Student: The target is a WGR domain-containing protein from Methylococcaceae, possibly just one domain of it: MLTPVAYLEARDPARNIHRAYSIAYGQDLFGNWIVETTYGRIGAKGRTIVTIVGNEDEALKYVQKSLKRRQTAPKRIGVGYENRQS

The starting nanobody, numbered sequentially along the chain, is: QVQLVESGGGLVQPGGSLRLSCAASGFIPHILTMGWYRQAPGKQRELVARFFPGGGTEYADSVKGRFTISGDNAKNTVYLQMNSLKPEDTAVYYCNAVRYSLGFKPTEYDYWGQGTQVTVSS

Tutor: All structures and binding effects here are computed predictions and should not be taken as experimental findings.

Student: Quick sanity check on P53R with F104Y: predicted gain, loss, or wash?

Tutor: A large loss. In the parent, our best design so far, P53 in CDR2 touches target L29, while F104 in CDR3 nestles among target Y7, A20 to S22, T38 to G40, K45 and G46. The variant has no reliable pose. Both replacements add polarity and bulk at nonpolar contacts, so either could be responsible.

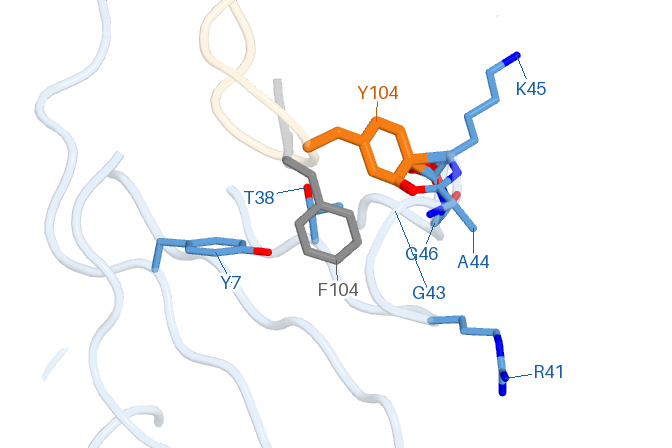
F104Y near target Y7, T38 and K45, with the old side chain gray, the new one orange and target residues blue. Each close-up shows one of several predicted models, with close polar atoms joined by dashes; a bond that most other predictions lack is treated as absent in the text.

Student: Claim: I31S with T33V is predicted to bind better than the parent. Agree or disagree?

Tutor: Disagree; it fares far worse. In CDR1, I31 rests against target L29 and shares a backbone hydrogen bond with it, while T33 only grazes it. The new pose is uncertain. Serine would give up hydrophobic contact, though its effect cannot be separated from valine's.

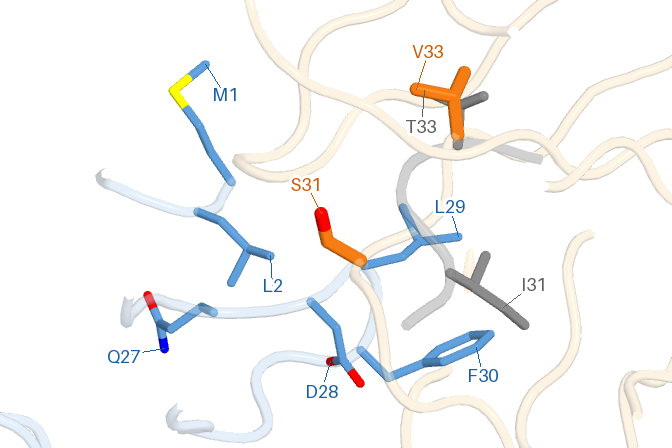
I31S and T33V overlaid on the parent's pose, near target D28, L29 and F30.

Student: Which direction does predicted binding move with F104V?

Tutor: Sharply downward, and no dependable pose emerges. Valine is still hydrophobic, but probably too short to span the site from target Y7 to K45 as the ring does.

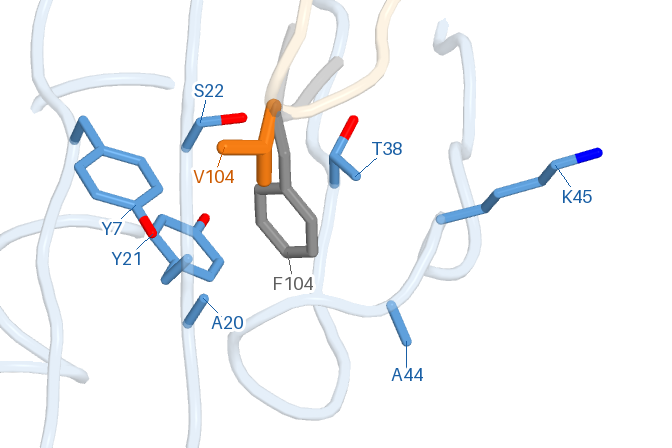
F104V overlaid on the parent's pose, near target Y7, A20 and T38.

Student: Can L102F with F104Y be expected to benefit engagement of the target?

Tutor: No, it is strongly detrimental. The parent's L102, in CDR3, lies against target L2 and P4, its backbone hydrogen-bonding to target E36. The variant cannot be placed with confidence. Tyrosine at 104 recurs in this loss, making its hydroxyl a suspect, but neither step isolates it.

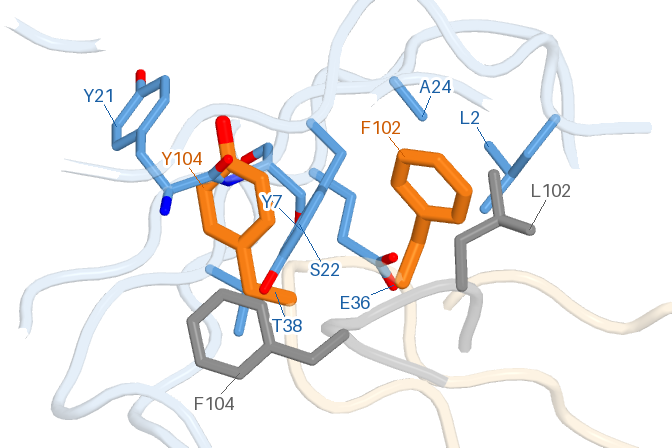
L102F and F104Y overlaid on the parent's pose, near target L2, Y7 and E36.

Student: Is S101G a predicted gain, loss, or wash?

Tutor: A loss. S101 in CDR3 hydrogen-bonds to target E36. Glycine removes the side chain and may loosen the loop, but the pose is too uncertain to show which matters.

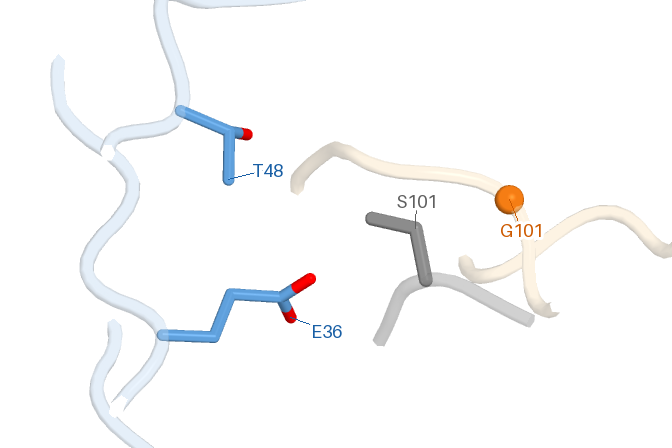
S101G beside target E36 and T48.

Student: Claim: L102A with G103R improves modelled binding. Agree?

Tutor: Disagree; it is far worse, with no trustworthy pose. The backbone of the binder's G103 hydrogen-bonds to target S22 and E36, an approach that arginine might obstruct. Alanine would also shrink the contact with target L2 and P4.

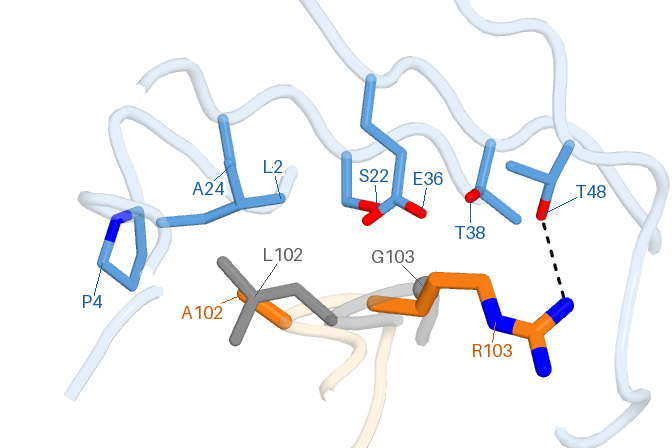
L102A and G103R near target L2, P4, S22 and E36.

Student: Where does predicted binding go with P29Y and I31Q?

Tutor: Steeply downward. In the parent, P29 in CDR1 touches target I52. Tyrosine may be too large there, and glutamine puts a polar group by target L29. Without a settled pose, both remain guesses.

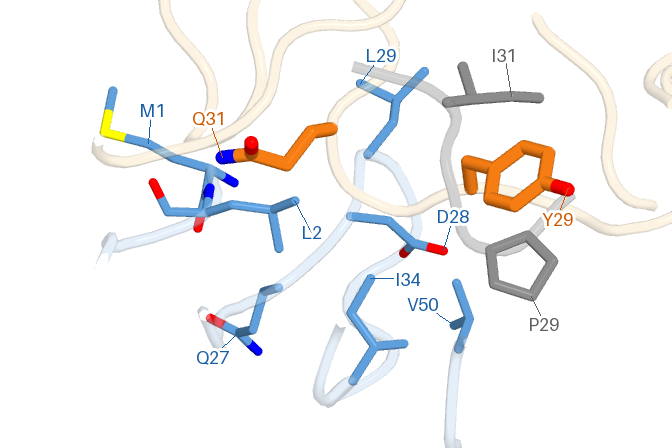
P29Y and I31Q overlaid on the parent's pose, near target L29, I34 and V50.

Student: Can F104T be regarded as beneficial in the predictions?

Tutor: No, it is very detrimental, and the pose is unresolved. Threonine resembles valine in shape and fares similarly, suggesting that the site by target Y7 needs a broad side chain.

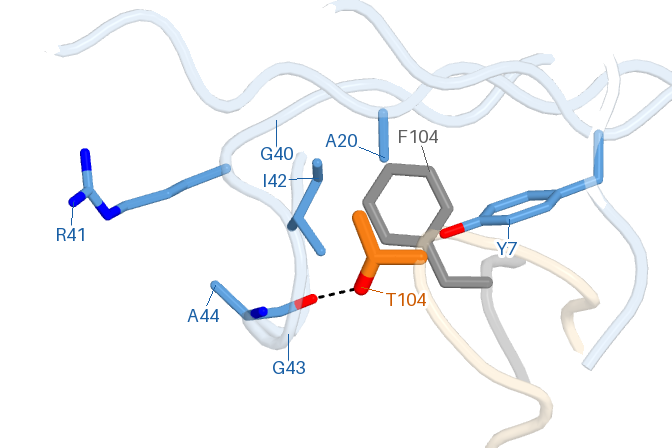
F104T near target Y7, A20 and G40.

Student: Quick check on P29Y with F104H: computed gain, loss, or wash?

Tutor: A large loss, with no clear placement. Histidine keeps a ring for the site by target Y7, but a smaller, more polar one. Tyrosine may also crowd target I52, so blame cannot be assigned.

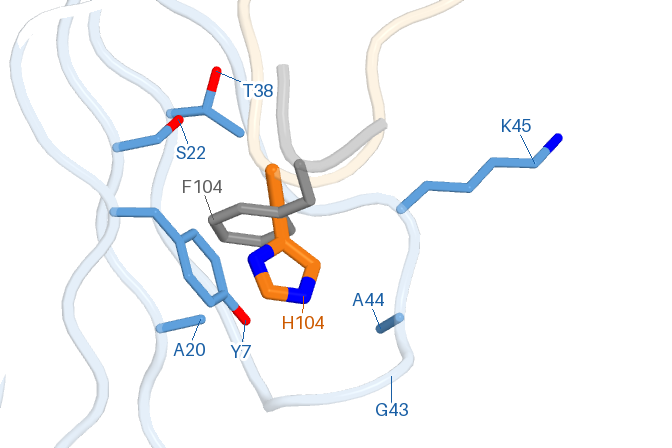
F104H overlaid on the parent's pose, near target Y7, A20 and T38.

Student: Claim: I28F with P29V is the better predicted binder. Agree or disagree?

Tutor: Disagree; it is much worse. The parent's I28, in CDR1, meets target F30, and P29 meets target I52. Both replacements stay hydrophobic, so shape may be the trouble, though the pose is too doubtful to tell.

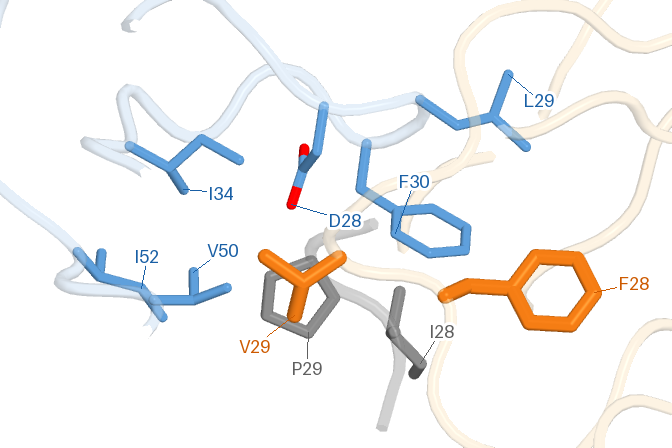
I28F and P29V near target F30, V50 and I52.

Student: Which way does modelled binding move with P29A and H30G?

Tutor: Upward, and this becomes the parent. A29 keeps the contact with target I52. The binder's H30 lay against target I34 and V50; G30 instead makes a backbone hydrogen bond to target D28. Smaller, more flexible residues may let CDR1 settle better, but the credit belongs to the pair.

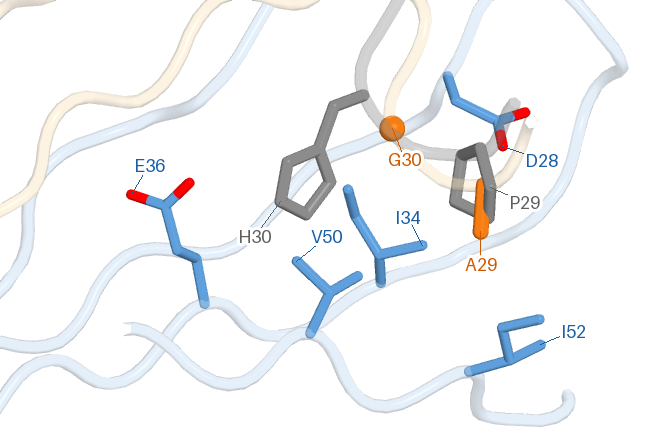
P29A and H30G near target D28, I34, V50 and I52.

Student: Is L32M expected to benefit engagement?

Tutor: Yes, and it is carried forward. L32 in CDR1 touches target D28; methionine keeps that contact and also reaches target L2 and Q27. Its longer, unbranched chain plausibly fits this surface better.

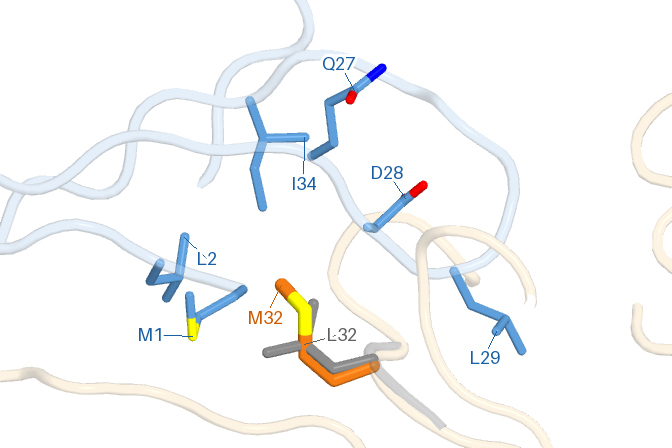
L32M near target L2, Q27 and D28.

Student: Sanity check on F104W: predicted gain, loss, or wash?

Tutor: A loss. Tryptophan keeps much of the site and adds a hydrogen bond to the backbone of target A44, but loses target Y21 and S22. The larger ring seems to sit differently, and the new bond apparently does not compensate.

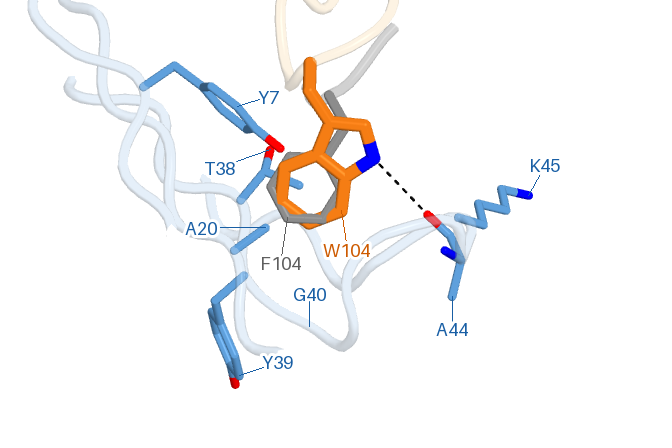
F104W among target Y7, T38, A44 and K45.

Student: Claim: S101R beats the parent in predicted binding. Agree?

Tutor: Disagree; it is about equal, so the parent stays. Arginine trades the hydrogen bond to target E36 for contact with target T48, and no salt bridge appears. That bond thus seems replaceable, and glycine's loss may reflect flexibility or having no contact to offer instead.

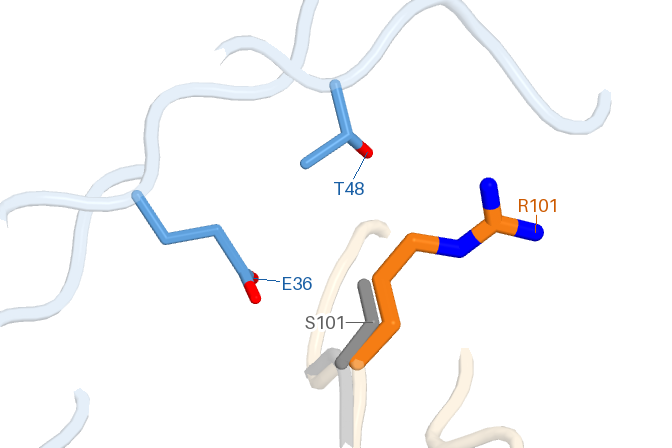
S101R beside target E36 and T48.

Student: Which direction does computed binding take with P53V and K105R?

Tutor: Upward, and both enter the parent. V53 keeps proline's contact with target L29 and adds target M1 and D28. Position 105 in CDR3 makes no lasting target contact as either lysine or arginine. Valine is the likelier contributor, though it is not tested alone.

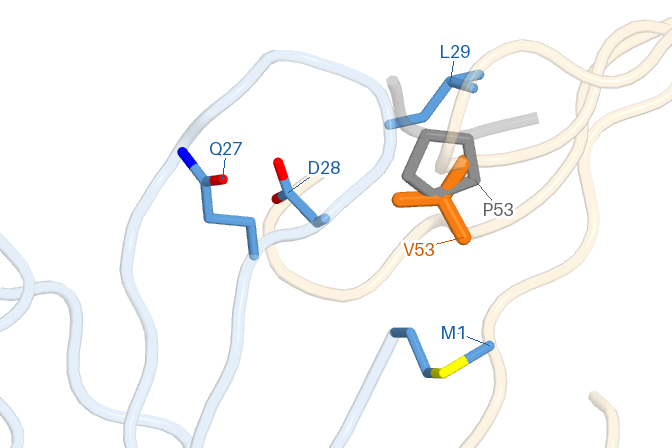
P53V near target M1, D28 and L29.

Student: Can V53F with L102F be regarded as a predicted benefit?

Tutor: No, it is detrimental. F53 gains target Q27 but lets go of target L29. F102 keeps leucine's contacts and adds target A24. Losing L29 may be the cost, though either ring could fit poorly.

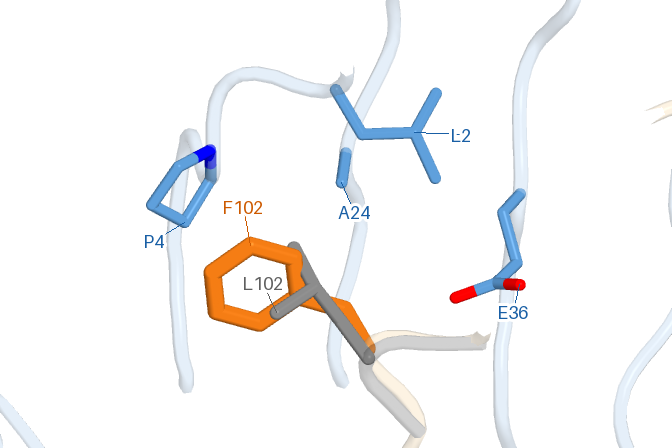
L102F near target L2, P4, A24 and E36.

Student: And M32S with S101R: predicted gain, loss, or wash?

Tutor: A wash, so the parent stays. M32 now lies against target M1, L2 and D28, whereas serine merely brushes target L29. R101 again swaps target E36 for T48. The contacts do not explain why losing methionine costs so little, given its earlier gain.

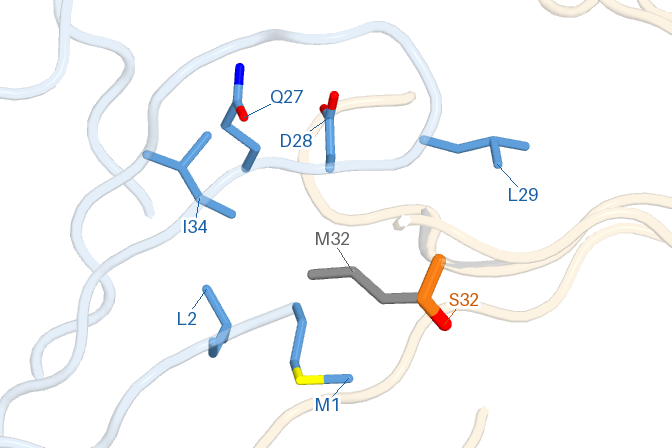
M32S near target M1, L2, D28 and L29.

Student: Which design is best overall?

Tutor: The one carrying P29A, H30G, L32M, P53V and K105R: QVQLVESGGGLVQPGGSLRLSCAASGFIAGIMTMGWYRQAPGKQRELVARFFVGGGTEYADSVKGRFTISGDNAKNTVYLQMNSLKPEDTAVYYCNAVRYSLGFRPTEYDYWGQGTQVTVSS

It is predicted to bind far better than the start, with moderate confidence in its interface.

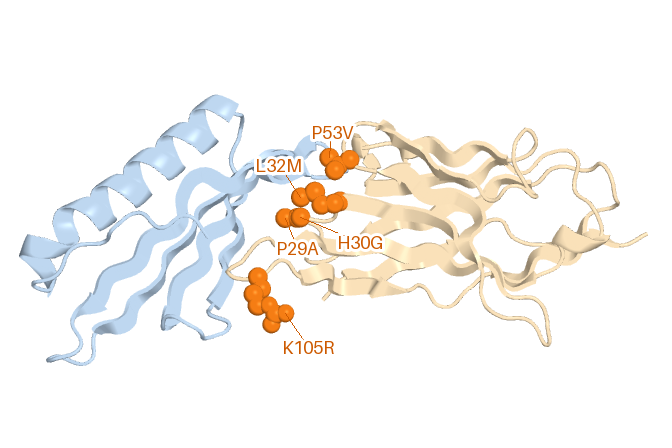
The final complex, with the target pale blue, the binder pale orange and side chains that differ from the start as orange spheres.

Student: What does this target want from a binder?

Tutor: In CDR3, the predictions favor phenylalanine at 104, in the site around target Y7, A20 and T38. They favor keeping L102 and G103, whose backbones bond to target E36, while 101 accepts serine or arginine.

They also favor hydrophobic cover for target L29 and F30, supplied by the binder's I28, I31, M34, F51 and V53, with framework N73 and N76 also meeting F30. The small pair A29 and G30 suits CDR1. Methionine beats leucine at 32, though it appears dispensable.

They disfavor smaller residues or tryptophan at 104, and glycine at 101. Polar residues at 31 and bulky ones at 29, 53 or 103 also look risky, although that evidence comes only from paired replacements.